The target is ferrous iron transport protein A from Myxococcia.

Target sequence: MSSLAQLSPGHTACVTNVGGAGSFRRRLLELGLVPGTEVTRTGQAALGDPLNFLIRGATVCLRRTDADRVLTMTPVAIEAK

Starting antibody Fv, numbered sequentially along each chain: VH: QVQLLQSGAELVRPGSSVKISCKASGYTFTDNIYHWVKQRPGQGLEWIGQILPYLDVTHYNGNFRDKATLTADKSSSTAYMHLSSLTSEDSAVYFCARSLPGRPYFDYWGQGTLVTVSA VL: DIQMTQSPASLSVSVGETVTITCRASENNYQGLIWYQQKQGKSPQLLVYAADKLADGVPSRFSGSGSGTQYSLKINSLQSEDFGSYYCQHKYGELSTFGAGTKLEIK

In silico complex, binder last:
Amino acid sequence: MSSLAQLSPGHTACVTNVGGAGSFRRRLLELGLVPGTEVTRTGQAALGDPLNFLIRGATVCLRRTDADRVLTMTPVAIEAK
Amino acid sequence: QVQLLQSGAELVRPGSSVKISCKASGYTFTDNIYHWVKQRPGQGLEWIGQILPYLDVTHYNGNFRDKATLTADKSSSTAYMHLSSLTSEDSAVYFCARSLPGRPYFDYWGQGTLVTVSA
Amino acid sequence: DIQMTQSPASLSVSVGETVTITCRASENNYQGLIWYQQKQGKSPQLLVYAADKLADGVPSRFSGSGSGTQYSLKINSLQSEDFGSYYCQHKYGELSTFGAGTKLEIK
Repeated sequence: MSSLAQLSPGHTACVTNVGGAGSFRRRLLELGLVPGTEVTRTGQAALGDPLNFLIRGATVCLRRTDADRVLTMTPVAIEAK
Repeated sequence: QVQLLQSGAELVRPGSSVKISCKASGYTFTDNIYHWVKQRPGQGLEWIGQILPYLDVTHYNGNFRDKATLTADKSSSTAYMHLSSLTSEDSAVYFCARSLPGRPYFDYWGQGTLVTVSA
Repeated sequence: DIQMTQSPASLSVSVGETVTITCRASENNYQGLIWYQQKQGKSPQLLVYAADKLADGVPSRFSGSGSGTQYSLKINSLQSEDFGSYYCQHKYGELSTFGAGTKLEIK
């Protein structure tokens, strides 16, 4: 299991779970980061954080710490549950 | 030895429904997304929708949201598409195909299922 | 919705000629365009992914190119087994869209 923070620029992953709680988790879900959503890493800010993603046509910026809470499936492997 | 094997041809009447199966073998069923594609005679390809059995999540082309229902049975490694309220416009070959999550391309396709809607 | 413009719709050419098929998308494609070949009566087969990467077993006479909204599939030194239909595919989020197709007929 990987996170959005581990996704390289130009690569796409499918969200499996969104961590966190309360208003923080709700904000991520409202951005479209729900299970089954594909997210493409497009880049990052000049200092390497926040990270930039494309979600259903919209550009979304997430700090690495927030992106680390969004778990993903990768094409390479699906780890045991 | 990846294989997607679809159910046989269907001849049905207008107003009825049909359920087409797509059985996967040679790999772990839940590692993939399953797509359905329509091709009317002499026409191009039209994407219907997808299902990810691992999460039981579907996404549809809006033109098919009231026409097609996608399901999957993990125990039999089979994806299904149910088409309802059939008309002559639904007469086509229907393909299933697979892709890995996060990759857009369909690397393996089923052989196609011909559906003929005739009065 | 993504609109795909694939051209030409059909093309009649001789063995040994070079063919170029183009595909224009209404939105950028970060993952690169995909190309499929469909021989008459058969299922589509993957030819190119990520704009320019050949699928396993695809002859080197095929090549893809392009980025952003404009893409091409080129067939050098056309062979008789290359006739059929060709489709580009764009993926935008969870939605896939095919181009209208190009029917390649051998003269």

Every structure and binding outcome here comes from prediction, and none from measurement.

What happens when heavy-chain His59Glu and light-chain Gly93Asn are made together in the starting design?

Result: The mutant scores far below the starting design, which remains the running best. Heavy-chain His59 originally grazes target Gly36 and Arg56, and light-chain Gly93 grazes target Glu38. The mutant cannot be placed reliably on the target, so its contacts are unknown, and either the new negative charge or the added bulk could be responsible.

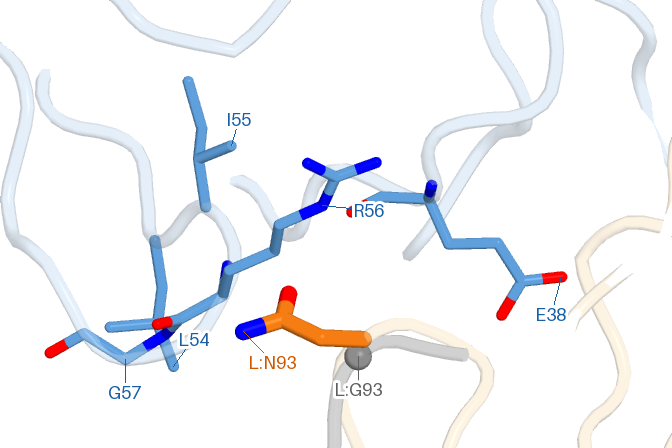
Light-chain Gly93Asn is overlaid on the earlier pose, with the old residue in gray, the new one in orange, and target Glu38, Leu54, Ile55, Arg56 and Gly57 in blue. These views use one predicted model apiece and draw its polar contacts as dashes; some don't hold up in repeat predictions, and the text doesn't count them.

How does the design respond to two aromatic replacements, heavy-chain Tyr54Trp and light-chain Tyr92His?

Result: Computed binding goes down, and neither is kept. In the running best, heavy-chain Tyr54 rests against target Met73, while light-chain Tyr92 lies against target Arg56 and Gly57. One ring grows and the other shrinks, which may disturb both patches, but the mutant yields no dependable pose to check.

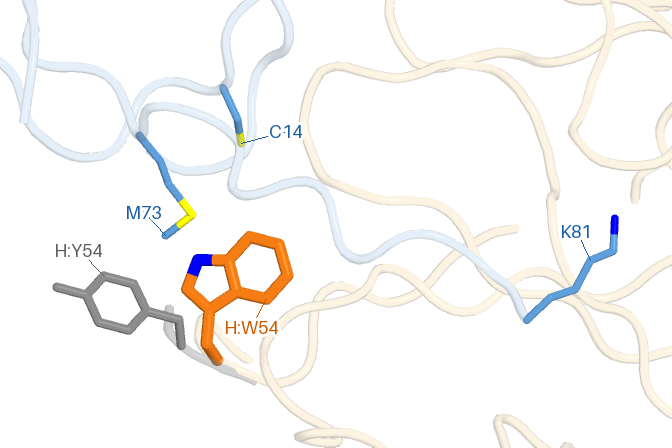
Heavy-chain Tyr54Trp is shown with target Cys14, Met73 and Lys81.

What if heavy-chain Tyr54Trp is paired with heavy-chain Leu100His?

Result: This pair scores far below the running best and is dropped. Heavy-chain Leu100 has no consistent target contact to lose, whereas Tyr54 has its packing against target Met73. That casts suspicion on the tryptophan, although the mutant's placement is uncertain and a polar histidine could also unsettle the CDR-H3 loop.

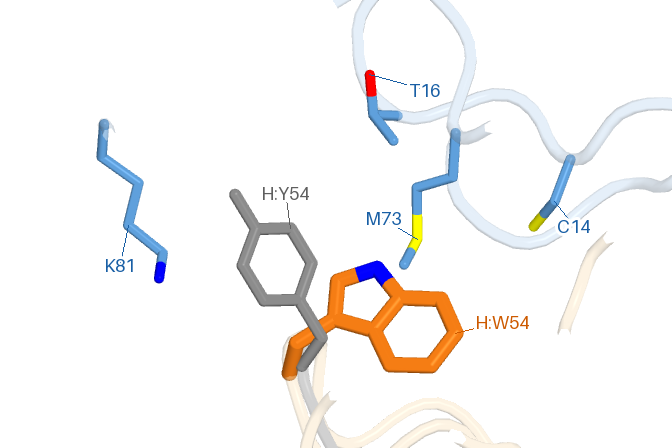
Heavy-chain Tyr54Trp is overlaid on the earlier pose near target Cys14, Thr16, Met73 and Lys81.

What does heavy-chain Gly102Ser do on its own?

Result: Computed binding goes down sharply, so the starting design stays. The backbone of this CDR-H3 glycine forms a hydrogen bond with target Glu38, and with serine no trustworthy arrangement emerges. Glycine allows backbone shapes and close approaches that other residues resist, and this particular pose may depend on that freedom.

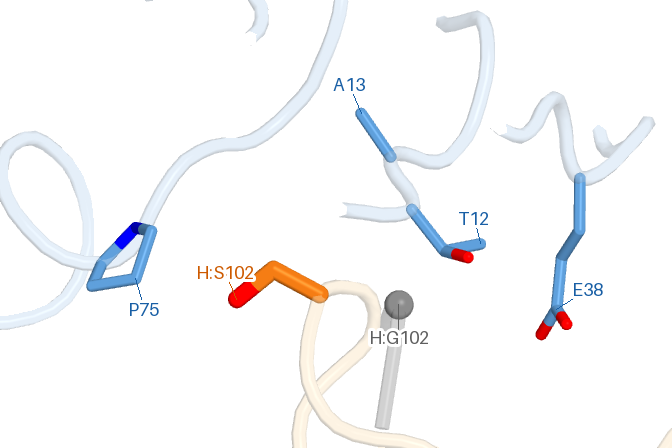
Heavy-chain Gly102Ser appears beside target Thr12, Ala13, Glu38 and Pro75.

How does light-chain Tyr92Arg, in CDR-L3, fare?

Result: It scores above the starting design and becomes the running best. The tyrosine lies against target Arg56 and Gly57, whereas the arginine lies against target Leu54 and Gly57, and the antibody shifts its pose. Heavy-chain Gln50 gains a hydrogen bond to target Glu38, heavy-chain Val57 meets target Gly36, and light-chain Glu94 settles against target Glu38.

Two links disappear: the hydrogen bond from heavy-chain Gly102 to target Glu38, and the salt bridge from light-chain Glu94 to target Arg56. Arginine's long hydrocarbon stem can suit a leucine neighbor, but the gain may reflect the whole rearrangement.

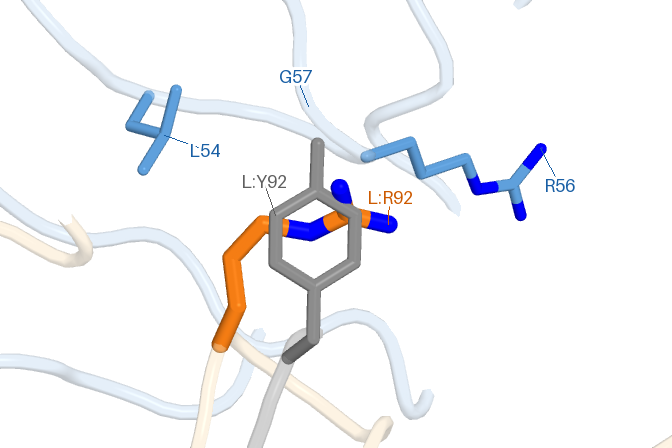
Light-chain Tyr92Arg is shown with target Leu54, Arg56 and Gly57.

What follows from removing a charge with light-chain Glu94Gln?

Result: The mutant scores below the running best, and glutamate stays. Both residues sit against target Thr37 and Glu38, but glutamine loses the hydrogen bonding to Glu38, including the bond to its backbone. Heavy-chain Leu52 also loses its packing against target Met73. A carboxylate is a stronger hydrogen-bond acceptor than an amide, which may explain the preference.

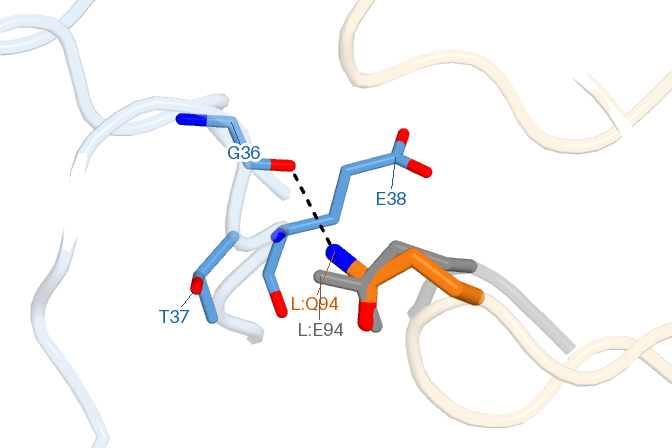
Light-chain Glu94Gln is drawn beside target Gly36, Thr37 and Glu38.

What happens when heavy-chain Gly102Ser is combined with light-chain Leu95Ser?

Result: Computed binding goes up, and both replacements enter the running best. Heavy-chain Gly102 only brushes target Thr12, Ala13 and Glu38, and the serine brushes target Thr12 and Pro75. Light-chain position 95 has no lasting contact before or after, while light-chain Arg92 gains a hydrogen bond to the backbone of target Gly57.

Neither replacement can take the credit alone. Heavy-chain Ser102 may be acceptable now because the shift in pose has already removed the glycine's hydrogen bond.

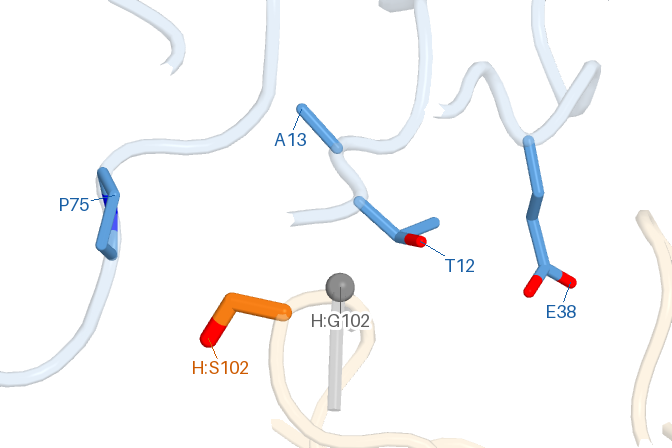
Heavy-chain Gly102Ser is shown among target Thr12, Ala13, Glu38 and Pro75.

What is the effect of heavy-chain Asp31Phe in CDR-H1?

Result: It scores far below the running best and is discarded. The aspartate makes only glancing contact with target Met73. Phenylalanine often packs well with methionine, yet this mutant has no reliable pose, and the slight original contact does not explain so large a loss.

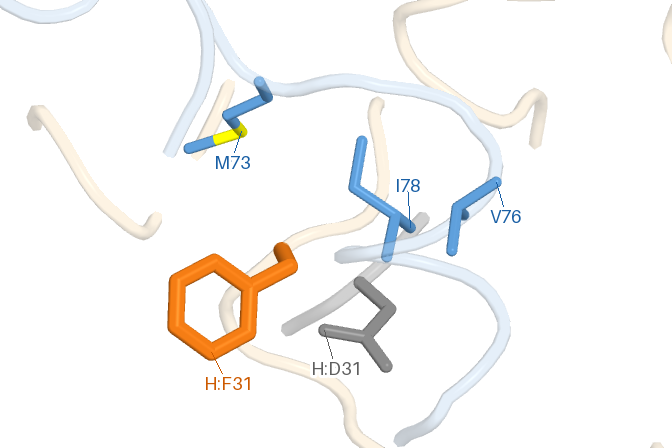
Heavy-chain Asp31Phe appears with target Met73, Val76 and Ile78.

How do light-chain Tyr30Leu and Glu94Gln fare together?

Result: Computed binding goes down steeply, leaving the running best unchanged. Light-chain Tyr30 now rests on target Thr42, while light-chain Glu94 contacts target Thr37 and hydrogen-bonds to the backbone of target Glu38. The mutant's contacts cannot be assigned with confidence. Since Glu94Gln alone lowers computed binding in an earlier design, the cost of losing the tyrosine ring remains unclear.

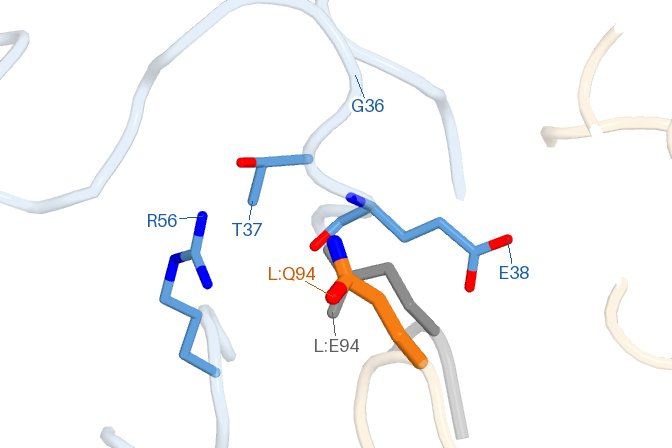
Light-chain Glu94Gln is shown near target Gly36, Thr37, Glu38 and Arg56.

What does heavy-chain Leu100Tyr do in CDR-H3?

Result: The mutant scores about level with the running best, and leucine is retained. Either side chain lies against target Val76. The position appears to have room for a ring, but the extra size and hydroxyl find no new partner.

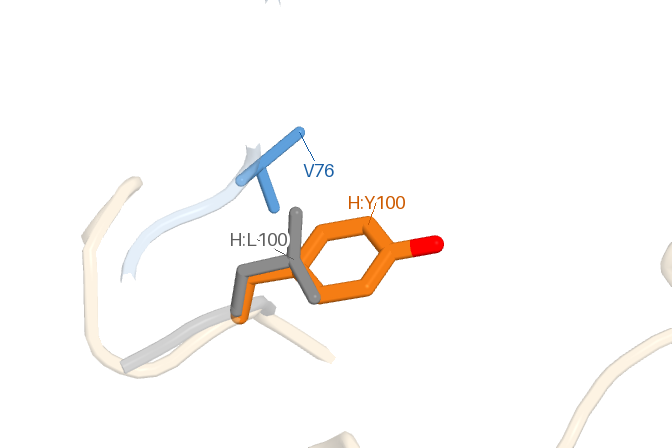
Heavy-chain Leu100Tyr is drawn beside target Val76.

What happens with heavy-chain Tyr54Trp as the only replacement?

Result: It scores far below the running best, so tyrosine stays. The tyrosine packs against target Met73, while the tryptophan mutant finds no convincing placement. This isolates a replacement previously seen only in pairs, and all three outcomes fit the inference that the larger indole suits this site poorly.

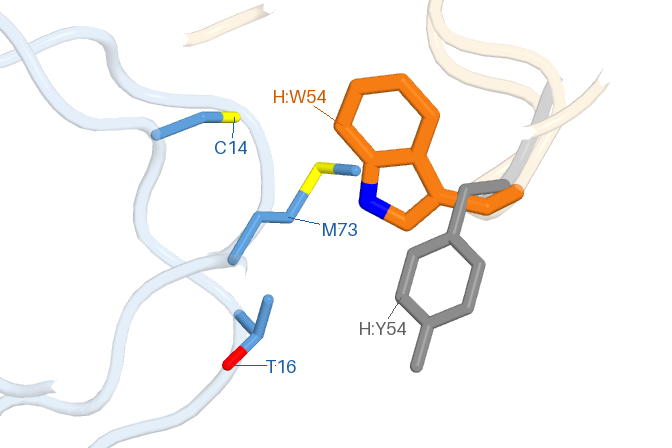
Heavy-chain Tyr54Trp is overlaid on the earlier pose beside target Cys14, Thr16 and Met73.

How does the design respond to light-chain Tyr30Lys and Gln31His, neighbors in CDR-L1?

Result: Computed binding goes down by a wide margin, and both are dropped. In the running best, Tyr30 leans on target Thr42, and Gln31 hydrogen-bonds to target Thr12 and Thr40 while packing against the latter. A charged lysine and a rigid histidine may fit these threonines less well, but there is no dependable pose, and their effects cannot be separated.

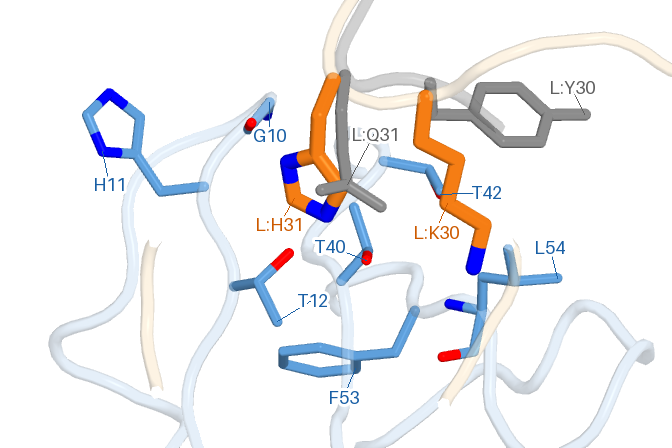
Light-chain Tyr30Lys and Gln31His are overlaid on the earlier pose near target residues including His11, Thr12, Thr40 and Thr42.

What comes of introducing two asparagines, heavy-chain Ile33Asn and Val57Asn?

Result: This mutant scores far below the running best and is not kept. Heavy-chain Ile33 just reaches target Glu38, and heavy-chain Val57 covers target Gly36. The new contacts are unknown because the placement is uncertain. Burying polar amides without hydrogen-bond partners is costly, which is one possible reason at either site.

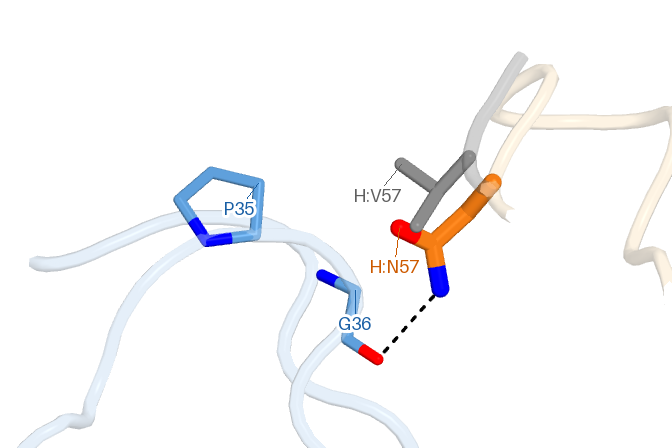
Heavy-chain Val57Asn is shown with target Pro35 and Gly36.

What about heavy-chain Ile33Phe together with light-chain Gln31Leu?

Result: Computed binding goes up by a wide margin, making this the running best. Where heavy-chain Ile33 only grazes target Glu38, phenylalanine packs against target Cys14 and Glu38. Light-chain Leu31 gives up glutamine's hydrogen bonds to target Thr12 and Thr40 but spreads across target His11, Thr12 and Thr40. Light-chain Arg92 loses both its hydrogen bond and its packing with target Gly57.

Broader nonpolar packing seems to outweigh those losses, perhaps because surface hydrogen bonds must compete with water. Each replacement's share of the gain is unknown.

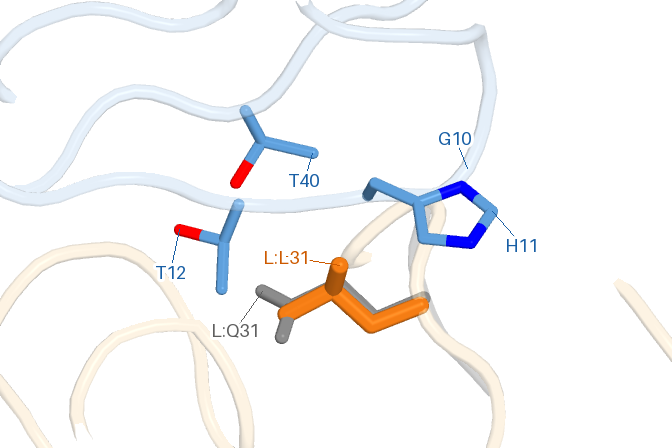
Light-chain Gln31Leu appears with target Gly10, His11, Thr12 and Thr40.

What is the effect of heavy-chain Arg103Lys with light-chain Gly93Asp?

Result: The pair scores below the running best and is set aside. Heavy-chain Arg103 brushes target Ile78, while lysine holds no consistent contact. Light-chain Gly93 grazes target Glu38, whereas aspartate packs against target Arg56 and hydrogen-bonds to the backbones of target Arg56 and Gly57. Light-chain Arg92 also regains its bond to target Gly57.

These added contacts do not explain the decline. Stripping water from the aspartate or losing glycine's flexibility might carry a cost, and the lysine could contribute too.

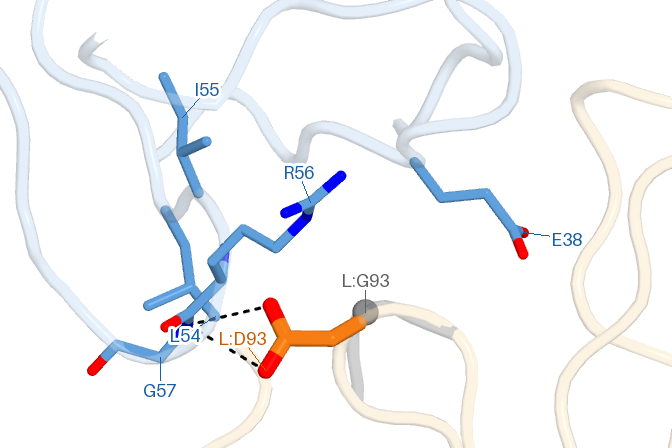
Light-chain Gly93Asp is shown with target Glu38, Leu54, Ile55, Arg56 and Gly57.

How do heavy-chain Ser102Gly and Arg103Glu fare together?

Result: Computed binding is about the same, and the running best stands. Heavy-chain Ser102 now hydrogen-bonds to the backbone of target Thr12, which glycine merely brushes. Glutamate at heavy-chain position 103 loses arginine's faint contact with target Ile78. Unless the replacements offset each other, neither that bond nor that charge seems to matter much here.

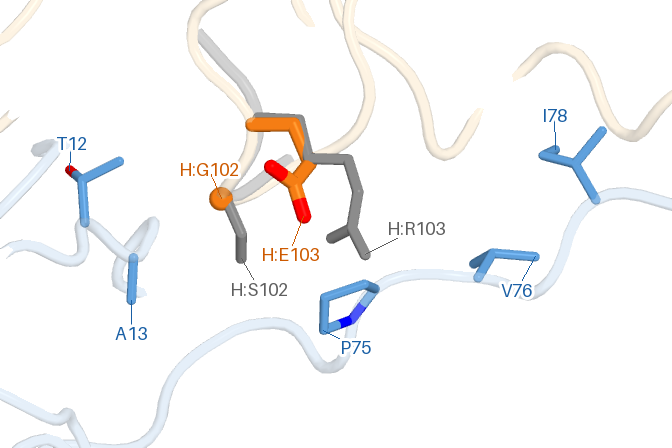
Heavy-chain Ser102Gly and Arg103Glu are drawn with target Thr12, Ala13, Pro75, Val76 and Ile78.

What does light-chain Asn29Ser do in CDR-L1?

Result: It scores roughly even with the running best and is not adopted. Asparagine skims target Thr40 and Leu54, and serine skims only Thr40, while light-chain Arg92 gains a hydrogen bond to the backbone of target Gly57. Exchanging small polar residues at the rim of the interface appears to change little.

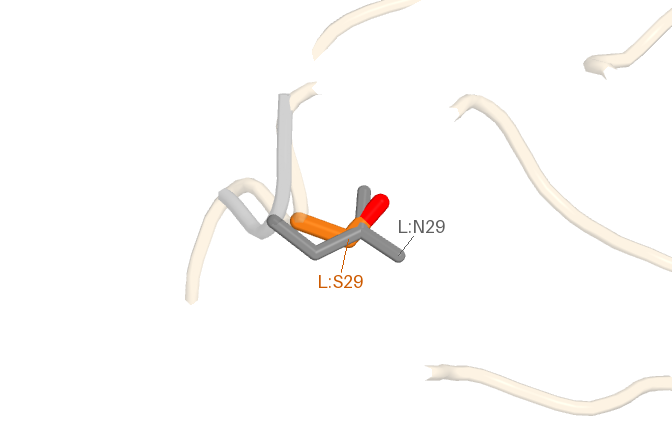
Light-chain Asn29Ser is shown with no target residue close enough to draw.

The best design overall carries heavy-chain Ile33Phe and Gly102Ser with light-chain Gln31Leu, Tyr92Arg and Leu95Ser. It scores far above the starting design, and its interface is predicted with confidence.

Its sequence: VH: QVQLLQSGAELVRPGSSVKISCKASGYTFTDNFYHWVKQRPGQGLEWIGQILPYLDVTHYNGNFRDKATLTADKSSSTAYMHLSSLTSEDSAVYFCARSLPSRPYFDYWGQGTLVTVSA VL: DIQMTQSPASLSVSVGETVTITCRASENNYLGLIWYQQKQGKSPQLLVYAADKLADGVPSRFSGSGSGTQYSLKINSLQSEDFGSYYCQHKRGESSTFGAGTKLEIK

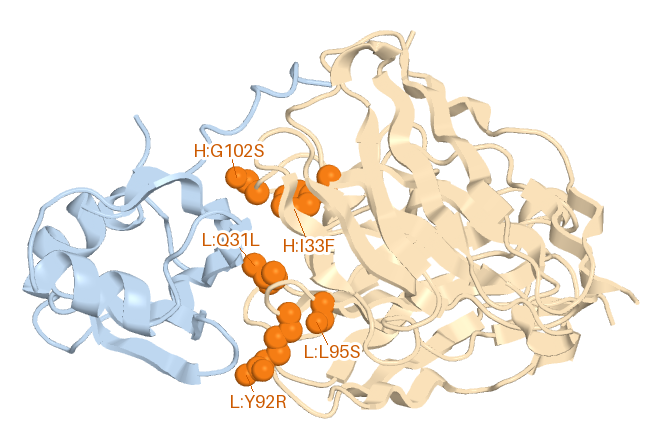
The whole final complex is shown with the target in pale blue, the binder in pale orange, and side chains that differ from the start as orange spheres.

The predictions favor a binder that surrounds target Glu38 with complementary partners. Light-chain Lys91 supplies a positive charge for a salt bridge, heavy-chain Gln50 supplies a hydrogen bond, and light-chain Glu94 bonds to the target backbone there. Of these, only position 94 is varied, and it favors a carboxylate over an amide.

Around that polar center, they favor close packing by largely nonpolar side chains. Aromatic heavy-chain Phe33, on target Cys14 and Glu38, and aliphatic light-chain Leu31, on target His11, Thr12 and Thr40, are favored as a pair. Heavy-chain Leu52, Tyr54 and Pro101 gather around target Met73, heavy-chain Leu55 and Val57 cover target Pro35 and Gly36, and light-chain Tyr30 meets target Thr42. At light-chain position 92, a long arginine reaching target Leu54 is preferred to tyrosine.

The predictions argue against tryptophan at heavy-chain position 54, phenylalanine at heavy-chain position 31 and glutamine at light-chain position 94. With less certainty, since the evidence comes from pairs, they discourage replacing light-chain Tyr30 or Gly93 and placing asparagines at heavy-chain positions 33 and 57. Extra hydrogen bonds do not guarantee higher computed binding, and heavy-chain Gly102Ser suggests that a replacement disfavored in one pose deserves another look once the pose shifts.